Mutating a minibinder against a pterin diphosphokinase

The target was 2-amino-4-hydroxy-6-hydroxymethyldihydropteridine diphosphokinase, a folate biosynthesis enzyme, from Agromyces.

Target sequence: MALFRPRRNEHGTRAVLALGSSLGDREGTIGQAIADVDMLRETRVEAISPTYETVAITDEGADPDAPAYLNCVISIRTDLSPHALLDAVHTIERGHGRVRDEHWGPRTLDIDIITFGSLEMMDATLTIPHPRAWQRAFVLQPWLDIEPRAVIPGYGRIDELRAVAFDEVTPYVPDRDDS

Starting binder, 75 residues: SERFERKREEFLRRLEEIVRTLPPEEARRRVKEALLEAMAEYEREARREGIPAQELAEDILELLHEAREAVEALE

In silico complex, binder last:
Amino acid sequence: MALFRPRRNEHGTRAVLALGSSLGDREGTIGQAIADVDMLRETRVEAISPTYETVAITDEGADPDAPAYLNCVISIRTDLSPHALLDAVHTIERGHGRVRDEHWGPRTLDIDIITFGSLEMMDATLTIPHPRAWQRAFVLQPWLDIEPRAVIPGYGRIDELRAVAFDEVTPYVPDRDDS
Amino acid sequence: SERFERKREEFLRRLEEIVRTLPPEEARRRVKEALLEAMAEYEREARREGIPAQELAEDILELLHEAREAVEALE
């Protein structure tokens, strides 16, 4: 019996997700979420960006005293519908929150659908492309790292959008685990 | 890198044993557990060794792909 065989995921729709996590085991949370996404039915992760650290953004601008986020972007291939994907990522977000709340206090995992093929849609629960990604460096920069020629349907090329995004992002350099 | 290749080969051997010896539903759960363990261990090692973030991300993606292939073989 062959252990590993080809799969049908080559035919699905390419989508881009943005992942973010606040203080705590942020790196571990993002890694676990990526694995959960890859294990969704009819879905596979095709690329993972490097991780960035971002200062929290409030209505009053950057707030370096607020907990910082780690951010990355992944591309996936999926046969799920946009709403099925939304339900799946919401379930992943809730699963990580429940598991971690018992012993580690509140943790934040955010998974946003940024694009879904070339689809443009908006209804009561879902807007694709994501309505604010086009202006956010913490989405655009990691996305450029894995897909430098990407476009956001209706908004344009992400390299051009990144050039005018105002928020600051810094490559994440974790502390060495010397202590 | 040579360190990643060693970790990858160890991981593949774990996946092959899981798939060969367990019923499909249990094997799928165990593959996910093995993947998360391998990712966490390699991320800690990469932190200690100063592996560039882009290389780490590519290495993690390879682990994901190996686990996916193992799970798909169960179908």
């Amino acid at each position: 019996m062959a252990l590993f065989r080809p799969r049908r995921n080559e035919h699905g729709t390419r989508a881009v997700l943005a992942l973010g996590s606040s203080l705590g085991d942020r790196e571990g949370t993002i890694g676990q979420a990526i694995a959960d996404v890859d294990m969704l039915r009819e879905t596979r992760v095709e690329a993972i960006s490097p991780t960035y650290e971002t200062v929290a953004i409030t209505d009053e601008g950057a707030d370096p005293d607020a907990p910082a986020y780690l951010n990355c972007v992944i591309s996936i291939r999926t046969d799920l519908s946009p709403h099925a994907l939304l339900d799946a990522v919401h379930t992943i977000e809730r699963g990580h929150g429940r598991v971690r709340d018992e012993h580690w206090g509140p943790r934040t995992l955010d998974i946003d659908i940024i694009t879904f093929g070339s689809l443009e849609m908006m209804d009561a629960t879902l807007t694709i492309p994501h309505p604010r990604a086009w202006q956010r460096a913490f989405v655009l920069q990691p996305w450029l790292d894995i897909e430098p020629r990407a476009v956001i349907p209706g908004y344009g090329r992400i390299d051009e959008l990144r050039a005018v995004a105002f928020d600051e992002v810094t490559p994440y350099v974790p502390d060495r685990d010397d202590s | 890198s040579e360190r990643f290749e060693r970790k990858r080969e160890e991981f593949l051997r774990r996946l092959e044993e899981i798939v060969r010896t367990l019923p499909p539903e249990e094997a799928r759960r165990r593959v996910k557990e093995a993947l998360l363990e391998a990712m966490a261990e390699y991320e800690r090692e990469a932190r200690r060794e100063g592996i560039p973030a882009q290389e780490l991300a590519e290495d993690i993606l390879e682990l994901l792909h190996e686990a996916r292939e193992a799970v798909e073989a169960l179908e």

The site centred on a target helix, running through E27, G31, Q32, A35, D36, D38 and M39, and the neighbouring strand, T43 to I48. Around them lay the target's P50, its N-terminal segment and a C-terminal stretch near P174. The binder's second helix lay along the target helix, while its third covered the strand.

Every structure here was a model, and every effect on binding came from computation rather than experiment. Each mutant was built on, and compared with, the best design up to that point, which we'll call the working design. Mutations always refer to the binder.

Mutant 1. R48H + A70R left predicted affinity about the same. Binder R48, on helix 2, had hydrogen-bonded to the backbone of target R176, and binder A70, on helix 3, had rested against target F4. Neither replacement kept a steady contact, and the pose shifted. These peripheral contacts seemed dispensable, but we stayed with the starting design.

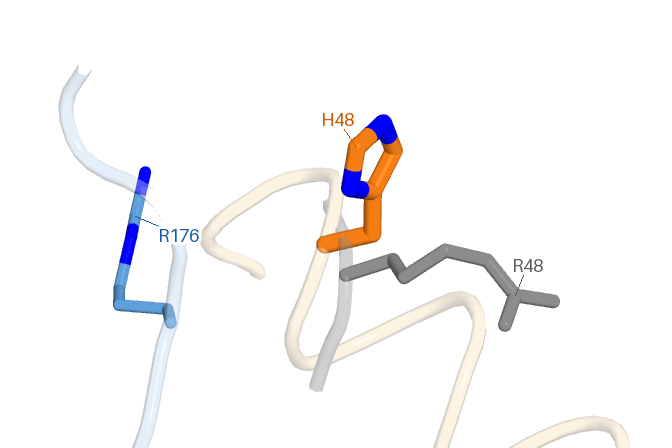
R48H beside target R176, with the old side chain in gray, the new one in orange and target residues in blue. The close-ups each come from a single predicted structure, whose polar contacts are dashed; the text follows the consensus of the predictions, so the two can differ.

Mutant 2. L61A was predicted to impair binding severely. Binder L61, in the middle of helix 3, had lain across the target strand at V45, E46, A47 and I48. With alanine, no reliable bound structure emerged. A methyl group probably could not cover the surface that leucine had buried.

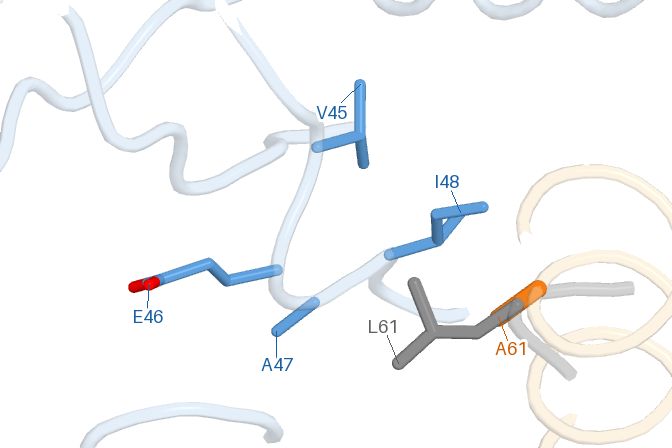
L61A with target V45, E46, A47 and I48.

Mutant 3. R28K scored about level with the working design and was not kept. Binder R28, on helix 2, had only grazed target M39, and lysine found no lasting partner. Binder R68 also lost its hydrogen bond to the backbone of target T43, at little apparent cost.

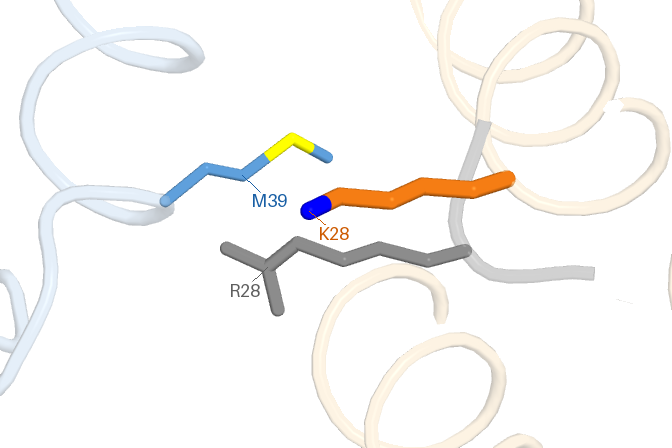
R28K near target M39.

Mutant 4. With R28S, predicted affinity decreased. Serine, like lysine, had no steady contact with the target, so the contacts did not explain the difference. Perhaps length or positive charge helped near this acidic helix: lysine preserved both, and serine neither.

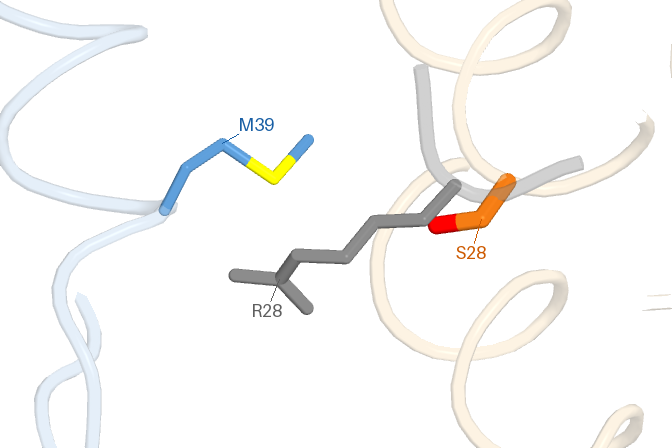
R28S near target M39.

Mutant 5. I60W + L64K brought a large predicted loss. On helix 3, binder I60 had packed against target I48, and binder L64 against target A35, D38 and V45, where helix meets strand. The mutant could not be docked with confidence. A bulky ring and a charge had entered a largely nonpolar patch together, and either could have been responsible.

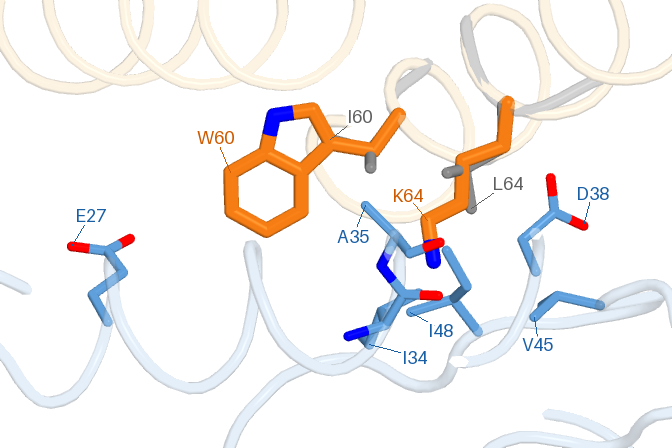
I60W + L64K laid onto the earlier pose, with target I34, A35, D38, V45 and I48.

Mutant 6. E49Q + L64R was expected to reduce affinity sharply. Binder E49, on helix 2, had merely brushed target R176, whereas L64 sat within the interface. Again, no dependable pose appeared. Burying arginine's charge near target V45 was the likelier problem, although this pair could not establish that.

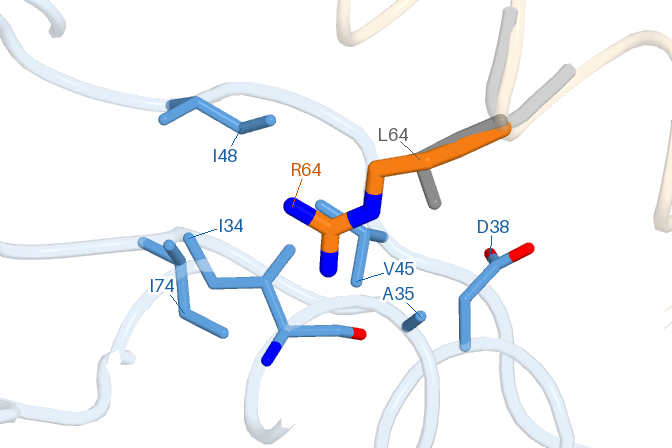
L64R laid onto the earlier pose, with target I34, A35, D38, V45, I48 and I74.

Mutant 7. K32R was predicted to improve binding. Binder K32, on helix 2, had formed a salt bridge with target D36. Arginine preserved it and also packed against target M39, plausibly thanks to its longer reach and flat guanidinium group. Although binder H65 lost its hydrogen bond to the backbone of target V45, this became the working design.

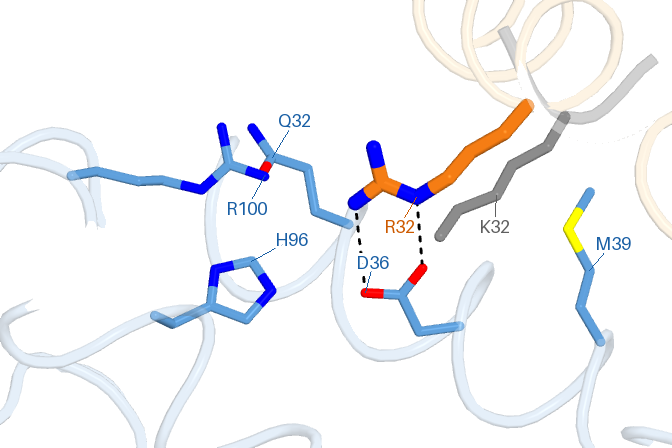
K32R with target Q32, D36, M39, H96 and R100.

Mutant 8. R47Y + E58R scored far below the working design. Binder R47, on helix 2, had been lying against target P174 and R176, while binder E58, on helix 3, had no regular partner. The mutant's placement was too uncertain to read contacts from. Losing a flexible cation near target E27 might have hurt, but so might the charge reversal at 58.

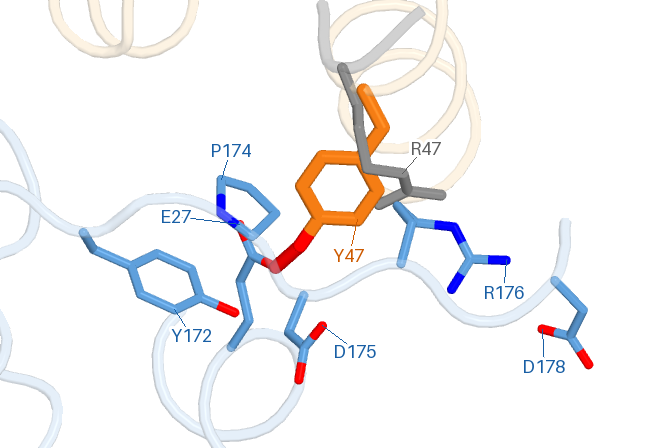
R47Y with target E27, P174, D175 and R176.

Mutant 9. R44A made no appreciable difference to predicted binding. Neither arginine nor alanine at this helix 2 position held a steady target contact, which suggested a tolerant position. Binder R68 gained some packing against target D38, but the working design stood.

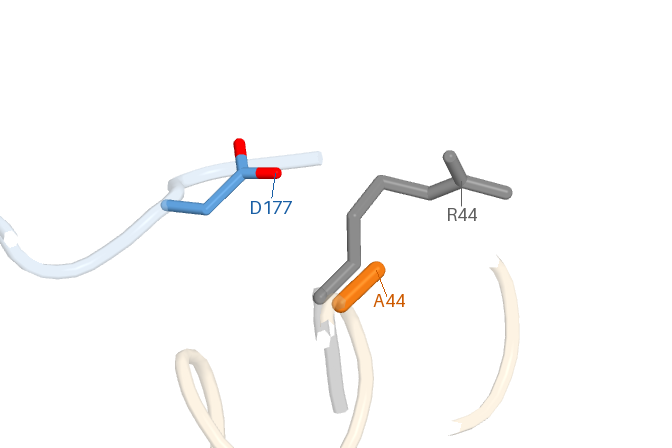
R44A near target D177.

Mutant 10. A57S + A70P gave a predicted gain, and both helix 3 mutations were carried forward. Binder A57 had packed against target I48; serine did so too, and added a hydrogen bond to the backbone of target S49. Position 70 had no steady contact before or after, although proline can bend a helix. The pose shifted, and binder L64 lost touch with target A35. The hydrogen bond was an appealing explanation, but neither mutation was tested alone.

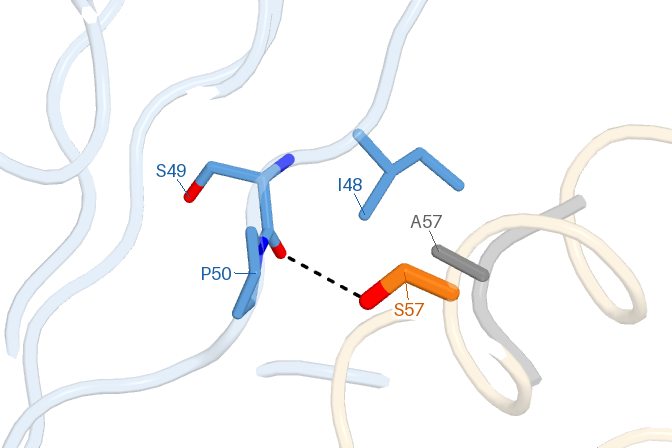
A57S with target I48, S49 and P50.

Mutant 11. For L36K + L64V, predicted affinity decreased steeply. On helix 2, lysine kept binder L36's packing against target Q32 and added a salt bridge to target D36. Valine at 64, however, touched target D38 without reaching V45. The pose moved, and binder I60 and L61 lost contact with target I48 and E46, respectively. Binder R28 also lost a hydrogen bond it had acquired to the backbone of target M39. The shorter valine may have loosened the core, though lysine could not be cleared.

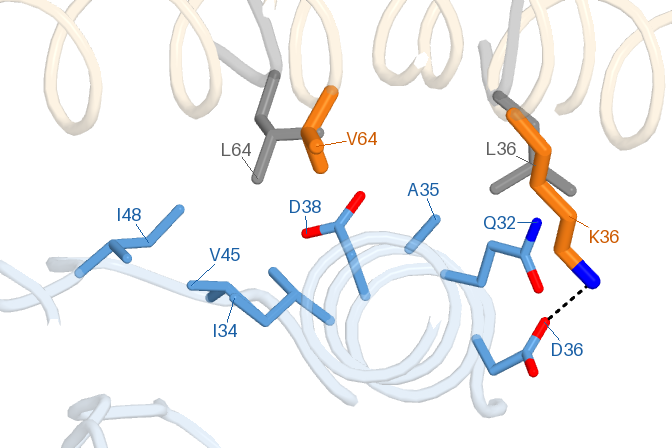
L36K + L64V with target Q32, D36, D38, V45 and I48.

Mutant 12. R47K + L64Y was predicted to impair binding heavily. In the working design, binder R47 bridged to target E27 and rested on D175, while binder L64 fitted against target D38 and V45. The pair produced no trustworthy complex. Tyrosine might have been too large for leucine's space, but the lysine's share was unknown.

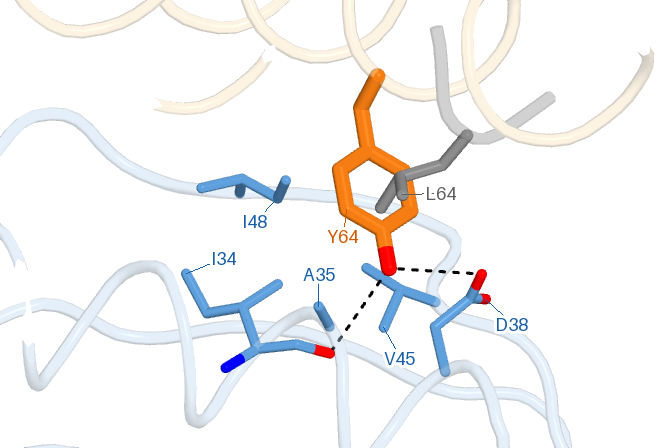
L64Y with target I34, A35, D38, V45 and I48.

Mutant 13. R47K alone was expected to reduce affinity, though less drastically. Lysine retained the salt bridge to target E27 and packed against P174 instead of D175. Charge alone was apparently insufficient, and arginine's broader tip may have fitted better. This milder result also implicated L64Y in the previous collapse.

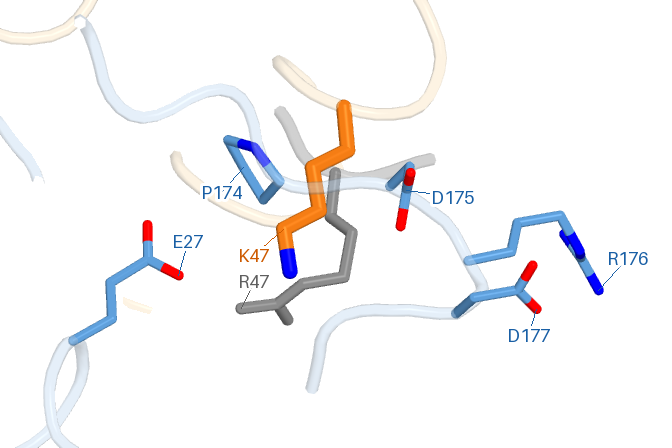
R47K with target E27, P174, D175 and R176.

Mutant 14. L64R alone caused a large predicted loss. Leucine's packing against target D38 and V45 gave way to no credible pose at all, even though D38 offered a possible salt bridge. Arginine was therefore sufficient here without E49Q. Together with the lysine, valine and tyrosine mutants, this suggested a space suited to leucine's size and nonpolar character.

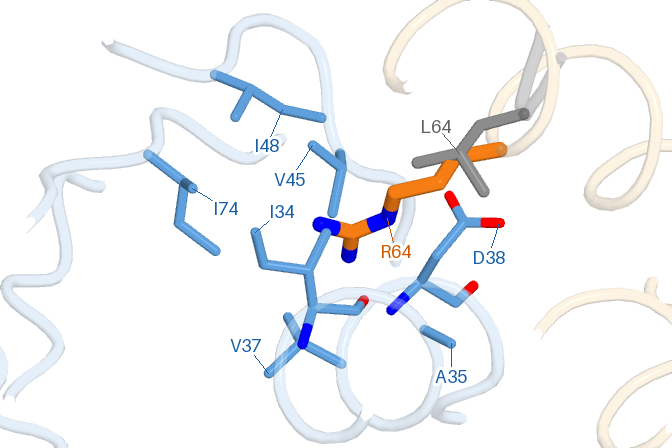
L64R laid onto the earlier pose, with target I34, A35, D38, V45 and I48.

Mutant 15. E43I scored well below the working design, a large predicted loss. Binder E43, on helix 2, had packed against target E27 despite their like charges. Isoleucine removed that apparent repulsion and kept the packing, but the distant bond from binder R28 to the backbone of target M39 disappeared. The local contacts did not explain so large a drop; perhaps a branched, nonpolar residue sat poorly at this polar edge.

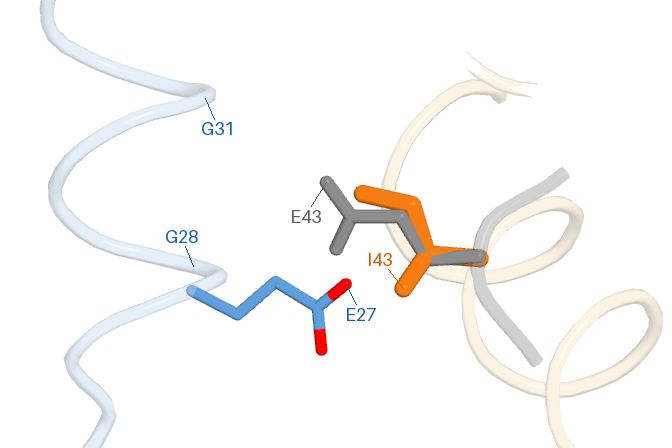
E43I with target E27, G28 and G31.

Mutant 16. L36V was expected to enhance affinity, and it joined the working design. Valine packed against target Q32 as leucine had, and the binder's M39 now reached target I34. The smaller side chain may have let the two helices settle closer together.

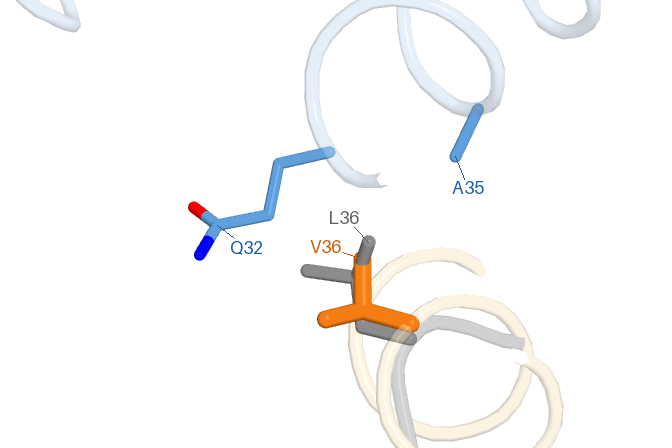
L36V with target Q32 and A35.

Mutant 17. With L61I, predicted affinity decreased sharply. Isoleucine touched the same target residues, V45 through I48, but the pose shifted. Binder S57 moved its backbone hydrogen bond from target S49 to I48, binder Q54 left target P50, and binder R28 lost its bond to target M39. Branching nearer the backbone probably changed how helix 3 sat. As with alanine, leucine's particular shape appeared to be missed.

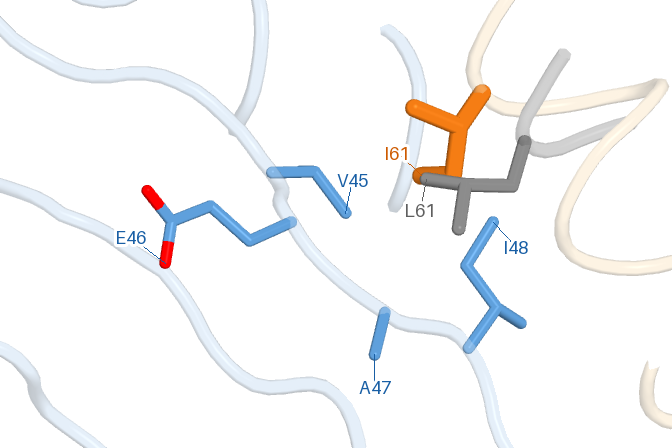
L61I with target V45, E46, A47 and I48.

The best design overall was mutant 16, carrying K32R + L36V + A57S + A70P. It scored far above the start, with a confidently modelled interface.

Final sequence: SERFERKREEFLRRLEEIVRTLPPEEARRRVREALVEAMAEYEREARREGIPAQELSEDILELLHEAREPVEALE

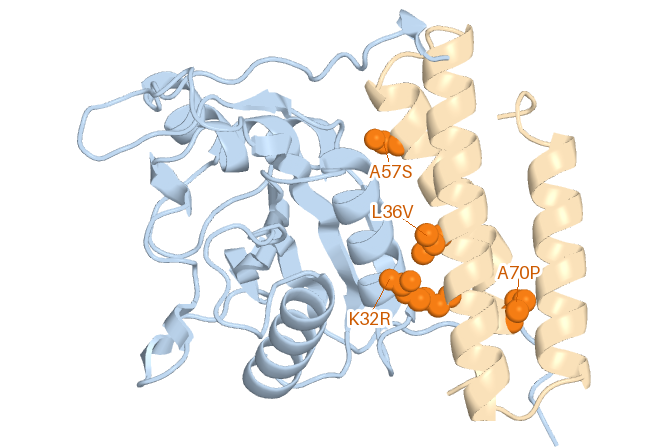
The final complex, with the target in pale blue, the binder in pale orange and side chains that differ from the start as orange spheres.

So what did this target want from a binder? The predictions favored a closely fitted nonpolar core: leucine at 61 across the target's V45 to I48 strand, and leucine at 64 against target D38 and V45, with binder I60 alongside. Every mutant that altered either leucine scored far lower, whether the replacement was smaller, larger, charged or merely branched differently.

Around that core, they favored arginine over lysine at 32, facing target D36 and M39, and at 47, facing target E27. They preferred a long cation to serine at 28, and valine to leucine at 36, against target Q32. Serine at 57, bonding to the backbone of target S49, was favored in combination with proline at 70. Binder positions 44 and 48 appeared more forgiving. Finally, the predictions argued against swapping glutamate for isoleucine at 43, even with target E27 next door, and against disturbing either core leucine.